Designing a small binder for a Bacteroidales deaminase-reductase domain

How can a small helical protein cover a greasy patch while also satisfying the charged groups at its edge? That is the problem posed by this site on a bacterial bifunctional deaminase-reductase C-terminal domain-containing protein from Bacteroidales. An interface score from a structure prediction model underlies every effect described here, so structures and outcomes alike are computed, not measured.

Target sequence: MGFMLFSDKGMARIRIVMAITLDGFLPKQEEKFMQWLMEEPRKGFPYWKEKASFQINELYGIIDLSDMIRRFSADCICQTIIHDKNSADYADGLFQYNLVDEMVLYTLPISYGKGFSLMDSIGKHHWQLRSFKLYPNGISRLVYEKRRM

Starting binder, 74 residues: MSEELRKVREEVRKVLEKHGVKWKDSKEWSEDPLWRMLATLMLLVNKVKDPEEQRELMKLAVRFLRALREEAER

Structure prediction before any mutation:
């Protein structure tokens, strides 16, 4: 009864968009593959920027974000795109607090052997593959949704 | 209403007016007019092309969000 006046019409969803090397590291921005992702309007990051409702980044604290998403409908997508270490650190927080509902993963056809690991951030969760694309330049795009229990 | 919330709300109103953005009349977002106003600002942030302007508007959105949260906790 108490919450029906501020009807829970659903909750905004959080999407992370990221590129990763074959062996799980943050690609450098200078990579030609990263430049392609940043510039390609229908297949790369710009496509997701246009689809999202709200852009979020480290300016949105985890507590602030957690409260905010409960105020909006499930039609709202809050998104962050990982392109550097700062955005990767923010996304790590989102994963740790189990706030990520959807993950768009671009796998680049390169391996580094070592680097800044993105895989350690994802944690132990089950994901459902919803979409897969393979591009002529060797990049694959996977869209995963978090499985709910 | 706190003085900070009143000040930031007025600043957001001016920014939305400057960009020609009307309050979204969507009941699907939130029943609280102030939270709908925040959502409208965040949509504007997503559409702005200039990176410097986008970041400044995002800072304003976070300031508004924090003021709204503080008011809700009173």
């Amino acid at each position: 009864m108490g919450f029906m006046l501020f009807s829970d019409k659903g909750m905004a969803r959080i999407r992370i968009v990221m590129a990763i090397t074959l062996d799980g590291f943050l690609p450098k921005q200078e990579e030609k593959f990263m430049q392609w992702l940043m510039e390609e309007p229908r297949k790369g990051f710009p496509y997701w920027k246009e689809k999202a409702s709200f852009q979020i980044n480290e300016l949105y604290g985890i507590i602030d974000l957690s409260d905010m998403i409960r105020r909006f409908s499930a039609d709202c997508i809050c998104q962050t795109i990982i392109h550097d270490k700062n955005s990767a650190d923010y996304a790590d927080g989102l994963f740790q607090y189990n706030l990520v509902d959807e993950m768009v993963l671009y796998t680049l056809p390169i391996s580094y052997g070592k680097g800044f690991s993105l895989m350690d951030s994802i944690g132990k969760h089950h994901w459902q593959l919803r979409s897969f694309k393979l591009y002529p330049n060797g990049i694959s795009r996977l869209v995963y949704e978090k499985r709910r229990m | 209403m706190s003085e900070e919330l009143r000040k930031v709300r007025e600043e957001v109103r001016k920014v939305l007016e400057k960009h020609g953005v009307k309050w979204k009349d969507s009941k699907e977002w939130s029943e609280d007019p102030l939270w709908r106003m925040l959502a409208t600002l965040m949509l504007l942030v997503n559409k702005v092309k200039d990176p410097e302007e986008q970041r400044e508007l995002m800072k304003l959105a976070v300031r508004f969000l924090r003021a709204l949260r503080e008011e809700a906790e009173r």

The target offers aromatic and nonpolar side chains at F54, L59, Y60, M68 and F72, with charges nearby at E58, D64, D67 and R71. The binder meets them with a loop (around positions 28 to 32), helix 2 (including 35 to 46) and helix 3 (including 55 to 73). Every substitution is made in the binder, and each design is built on and compared with the current lead, initially the starting sequence.

Is the design with L43V, A61L and A72I predicted to bind more tightly or more loosely than the current lead?

Result: Much more loosely. Binder L43 rests against target S53 and F54, which the shorter valine no longer reaches. The new L61 touches target F54 and Y60, while position 72 stays peripheral. Other helix 2 contacts with target M68 and F54 disappear, suggesting that the helix sits less well.

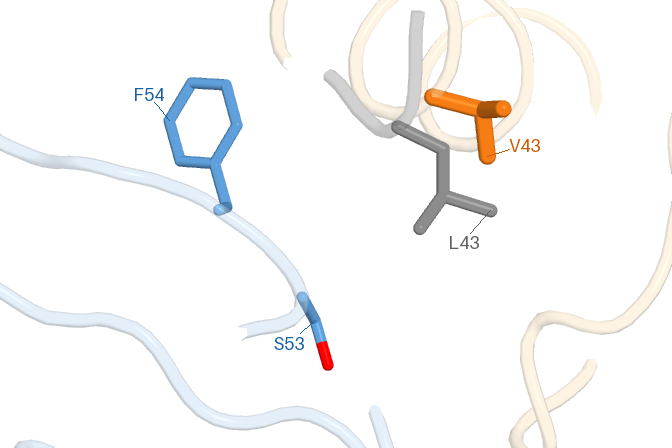
L43V beside target S53 and F54, with the old side chain gray, the new one orange and target residues blue. Dashes in these pictures mark polar contacts in a single prediction; the discussion ignores those that don't recur across predictions.

Might E31F with R66A be expected to bind more poorly?

Result: Yes, poorer binding is expected. Alanine removes the salt bridge from binder R66 to target D64, and the loop's new phenylalanine only grazes target K9. Binder R55 also loses its pairing with target E58. The lost charge pairs plausibly outweigh so marginal a gain.

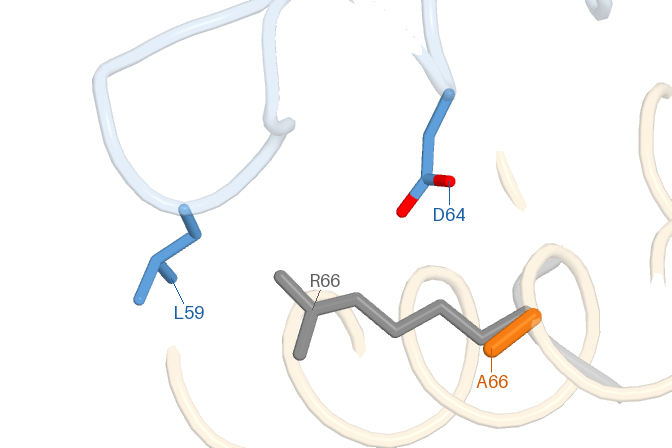
R66A with target L59 and D64.

Do A39D, M58A and R69K improve predicted recognition of the target?

Result: No, it worsens greatly, and the model cannot place the binder reliably. In the lead, binder A39 faces target F54 and F72, an unwelcoming place for a charge. Binder M58 covers target Q55, L59 and Y60, and binder R69 pairs with target D64 and D67. Any of the three substitutions could be responsible.

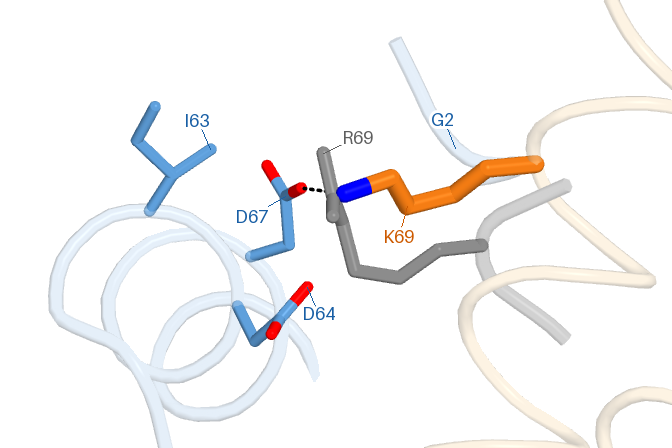
R69K with target I63, D64 and D67.

Is the design with E28R and K59M a better predicted binder than the current lead?

Result: No, they are on par. Binder position 28 loses a backbone hydrogen bond to target S73, and position 59 only brushes target L59 with either side chain. Both appear to lie at a tolerant edge of the interface.

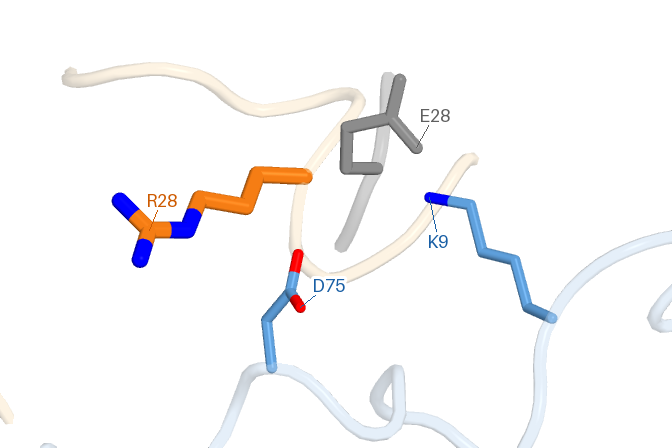
E28R with target K9 and D75.

Does W35Y with R36E favor or disfavor binding in the model?

Result: It favors binding, and this design becomes the current lead. Binder Y35 gives up tryptophan's contact with target M68, stays against R71 and F72, and hydrogen bonds to D67, which binder R69 no longer pairs with. A ring bearing a hydroxyl may suit this border between greasy and charged surface. Position 36 has no lasting target contact before or after, though its charge reversal could contribute.

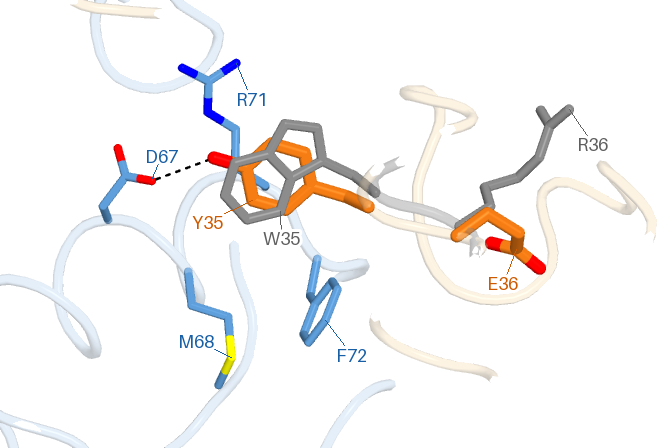
W35Y and R36E with target D67, M68, R71 and F72.

Is the design with M42R and R69N predicted to be stronger or weaker than the current lead?

Result: Much weaker, with no dependable binding arrangement. Binder M42 lies among target F54, Y60, M68 and F72, where burying arginine's charge should be costly. Asparagine at 69, being neutral, cannot preserve the salt bridge to target D64.

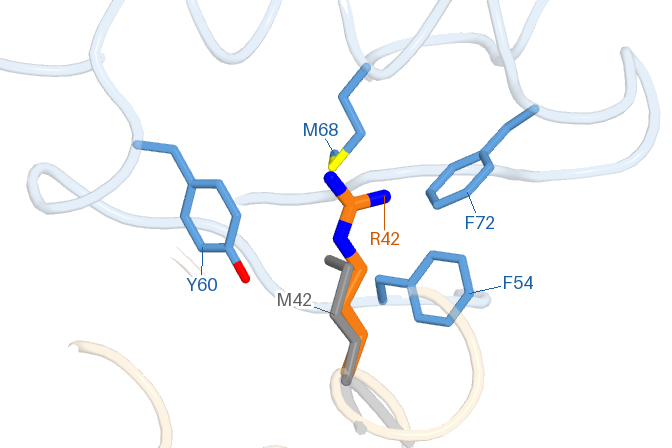
M42R, laid onto the earlier design's pose, with target F54, Y60, M68 and F72.

Should N46Y with R69F give a tighter or a looser modelled complex?

Result: Far looser, and the binder's position is uncertain. Binder N46 hydrogen bonds to the backbone of target S53, a bond the bulkier tyrosine may not reproduce. Phenylalanine at 69 offers target D64 no positive charge.

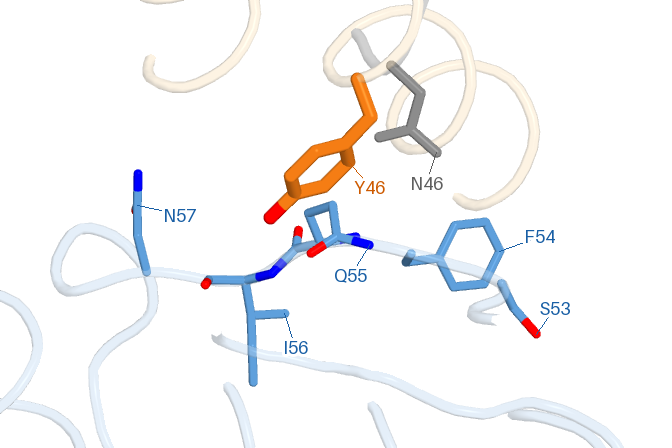
N46Y, laid onto the earlier design's pose, with target S53, F54 and Q55.

Might the design with L38S and M42W be expected to bind more poorly?

Result: Yes, far more poorly, and no convincing complex emerges. Binder L38 covers target M68 and F72, next to binder M42. Serine removes nonpolar surface, while rigid tryptophan may not fit the space that flexible methionine fills.

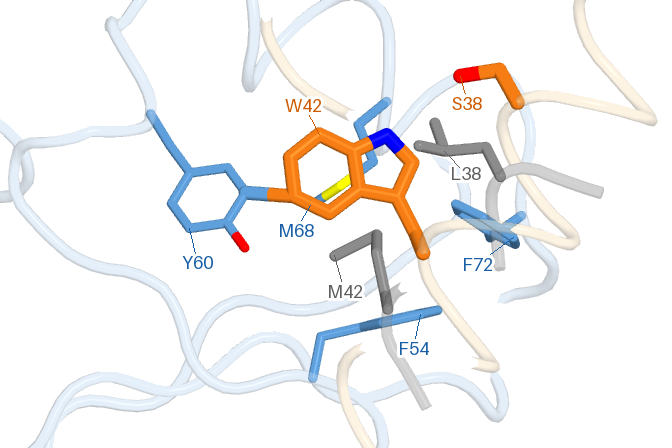
M42W and L38S with target F54, Y60, M68 and F72.

Do E28D and V62T confer better predicted recognition?

Result: No, recognition is much worse. Threonine keeps valine's contacts with target L59 and Y60, but brings a hydroxyl to a largely nonpolar spot. Binder position 28 loses its faint touch on target S73, and neighboring W29 comes away from target F54, S73 and C76. A dislodged loop may be the problem, although the contacts do not show which substitution causes it.

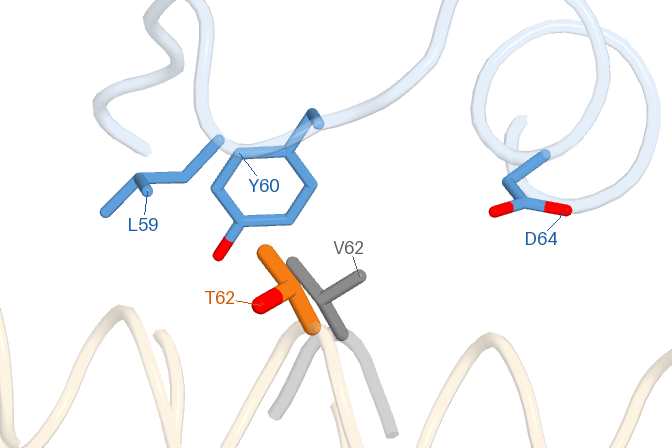
V62T with target L59, Y60 and D64.

Does the design with L43W, V62W and R66N outdo the current lead in predicted binding?

Result: No, it is a far poorer binder. Binder W43 still meets target F54, while W62 hydrogen bonds to the target L59 backbone and spreads over Y60, D64 and M68. However, binder position 66 loses its salt bridge to target D64, and Y35 its hydrogen bond to target D67. The large rings may make their contacts at the expense of the overall fit.

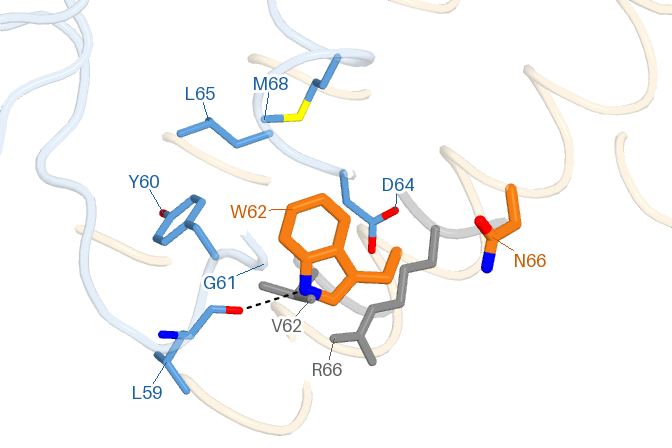
V62W and R66N with target L59, Y60, D64 and M68.

Do W29Y, L43M and M58H favor or disfavor modelled binding?

Result: They favor it, and all three pass into the new lead. Binder Y29 keeps the loop against target F54 and C76, along with its backbone hydrogen bond to S73. Binder M43 reaches target S53 as well as F54, and H58 trades contacts with target N57 and L59 for a hydrogen bond to Y60. Target D67 switches partners from binder Y35 to R69. The histidine's bond is an appealing explanation, but the credit cannot be divided.

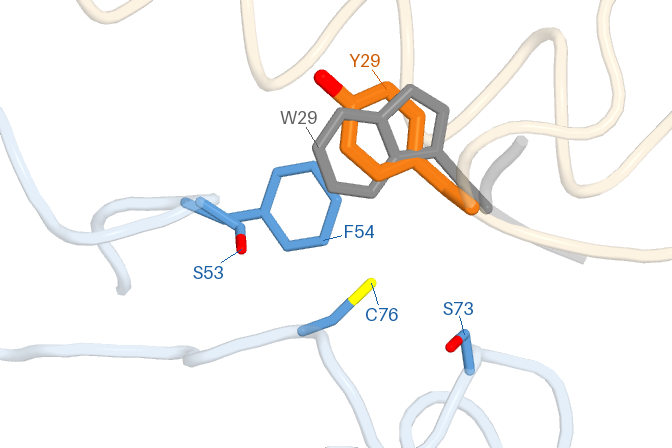
W29Y with target S53, F54, S73 and C76.

Is the design with A39G and N46E a stronger or weaker predicted binder?

Result: Neither, it is about level with the current lead. Glycine at 39 retains only a light touch on target F54 and F72, while glutamate at 46 settles against target Q55, which asparagine only skims in this lead. The changes may be individually minor or may offset each other.

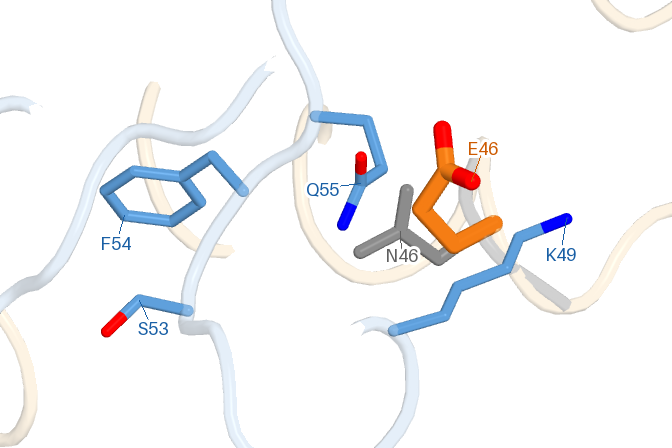
N46E with target K49, S53, F54 and Q55.

With S30T, M42N and K59G, is binding predicted to be tighter or looser?

Result: Much looser. Binder T30 keeps the hydrogen bond to the target R71 backbone and adds contact with F72. Binder N42 hydrogen bonds to target Y60 and the Q55 backbone but leaves M68 and F72, and polar bonds seem a poor exchange for that nonpolar cover. Glycine at 59 loses little contact, though it could destabilize helix 3.

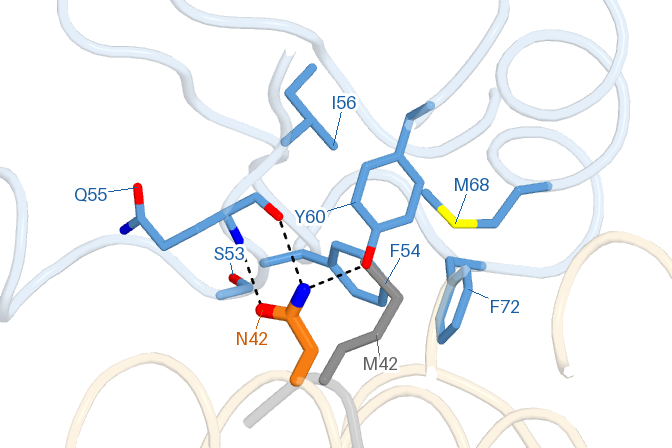
M42N with target F54, Q55, Y60, M68 and F72.

Might V62A with L65A be expected to weaken binding?

Result: No, it should bind better, and this design becomes the current lead. Binder A62 still touches target L59 and Y60, while A65 largely withdraws from target D64 and M68. Binder K59 and A61 now lie against target L59 and Y60 respectively, and Y35 takes target D67 back from R69. Smaller side chains may let helix 3 settle closer.

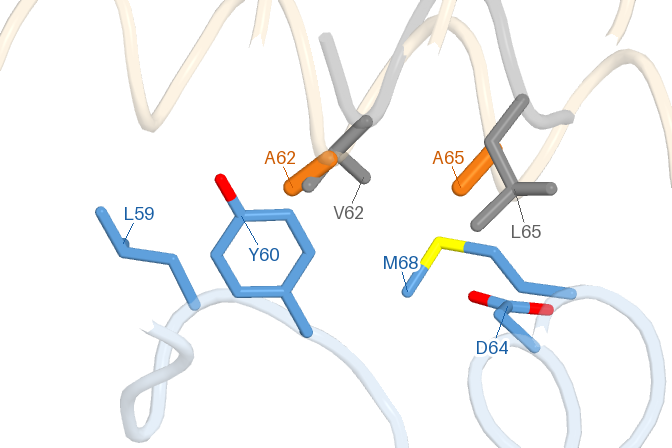
V62A and L65A with target L59, Y60, D64 and M68.

Does M42V with R69N improve recognition in the model?

Result: No, it worsens sharply. Short, branched valine at 42 reaches only target F54, abandoning Y60, M68 and F72. Asparagine at 69 hydrogen bonds to target D64 in place of a salt bridge. Binder Y29, A39 and M43 all lose target F54, suggesting that the damage spreads across the patch.

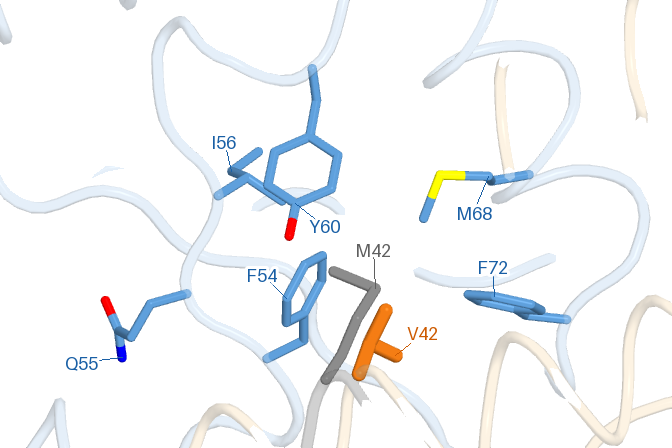
M42V with target F54, Y60, M68 and F72.

Is the design with L68F and R69F a better predicted binder than the current lead?

Result: No, it is far poorer. Binder position 68 loses its slight contact with target D67, and F69 lies against target D64, D67 and M68 without balancing either aspartate's charge. The binder shifts, and its Y29 lets go of target F54, S73 and C76. Aromatic bulk seems ill suited to this acidic edge.

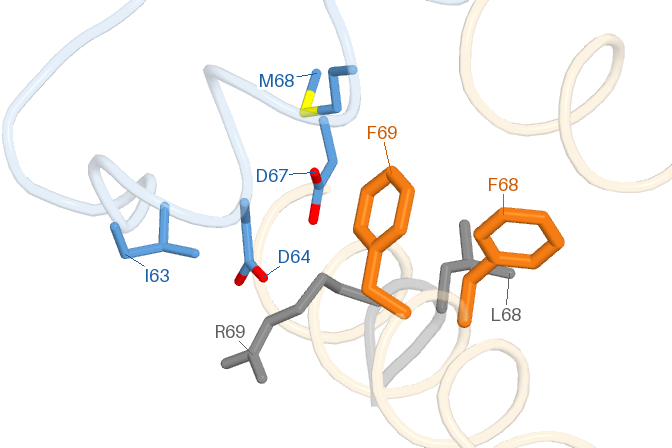
R69F and L68F with target I63, D64, D67 and M68.

Does H58F with R69Y favor or disfavor predicted binding?

Result: It strongly disfavors it, and the binder docks differently. Phenylalanine at 58 cannot make histidine's hydrogen bond to target Y60, and lies against target Y60, D64, L65 and M68. Binder Y69 ends up by target R71, its D64 salt bridge gone. Losing both polar anchors may explain the rearrangement.

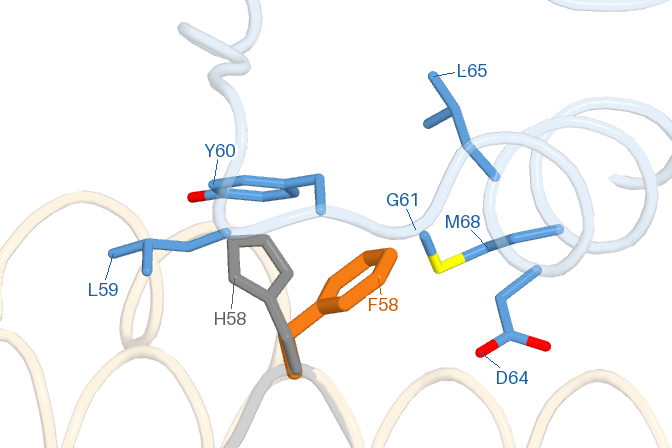
H58F, with the old binder laid onto the new pose, beside target Y60, D64, L65 and M68.

Is the design with H58Q and A62M expected to be stronger or weaker than the current lead?

Result: Weaker. Binder Q58 touches target L59 and Y60 without the hydrogen bond, and M62 extends toward target D64 and M68. Polar links from binder D32, Y35 and R55 to target R71, D67 and E58 respectively are lost. Bulk at 62 may again be disturbing the fit.

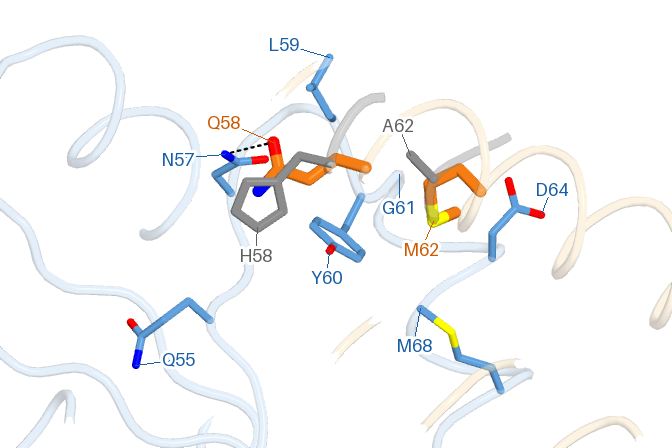
H58Q and A62M with target L59, Y60, D64 and M68.

The best design overall carries W29Y, W35Y, R36E, L43M, M58H, V62A and L65A. It is predicted to bind far better than the start, and its interface is modelled with confidence.

Final sequence: MSEELRKVREEVRKVLEKHGVKWKDSKEYSEDPLYEMLATLMMLVNKVKDPEEQRELHKLAARFARALREEAER

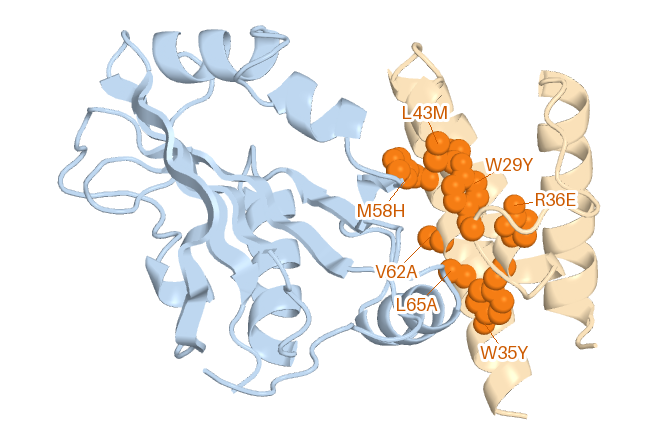
The whole final complex, with the target pale blue, the binder pale orange and side chains that differ from the start as orange spheres.

What, then, does this target want? Because the substitutions come in groups, each preference is an inference. At the center, the predictions favor methionine at binder position 42, among target F54, Y60, M68 and F72, supported by leucine at 38, a small residue at 39 and methionine at 43. On helix 3 they favor histidine at 58 to hydrogen bond with target Y60, and alanines at 62 and 65.

Around the edge, they favor tyrosine at binder position 29 against target F54 and C76, and tyrosine at 35 beside target D67, R71 and F72. They also favor keeping binder R66 and R69 facing target D64, with binder R55 and D32 paired to target E58 and R71. Every design that replaces M42, R66 or R69 is predicted to bind worse, even when 69 becomes lysine. The predictions argue against charged or polar side chains in the greasy center, bulk at 62 and aromatic rings in place of the arginine at 69.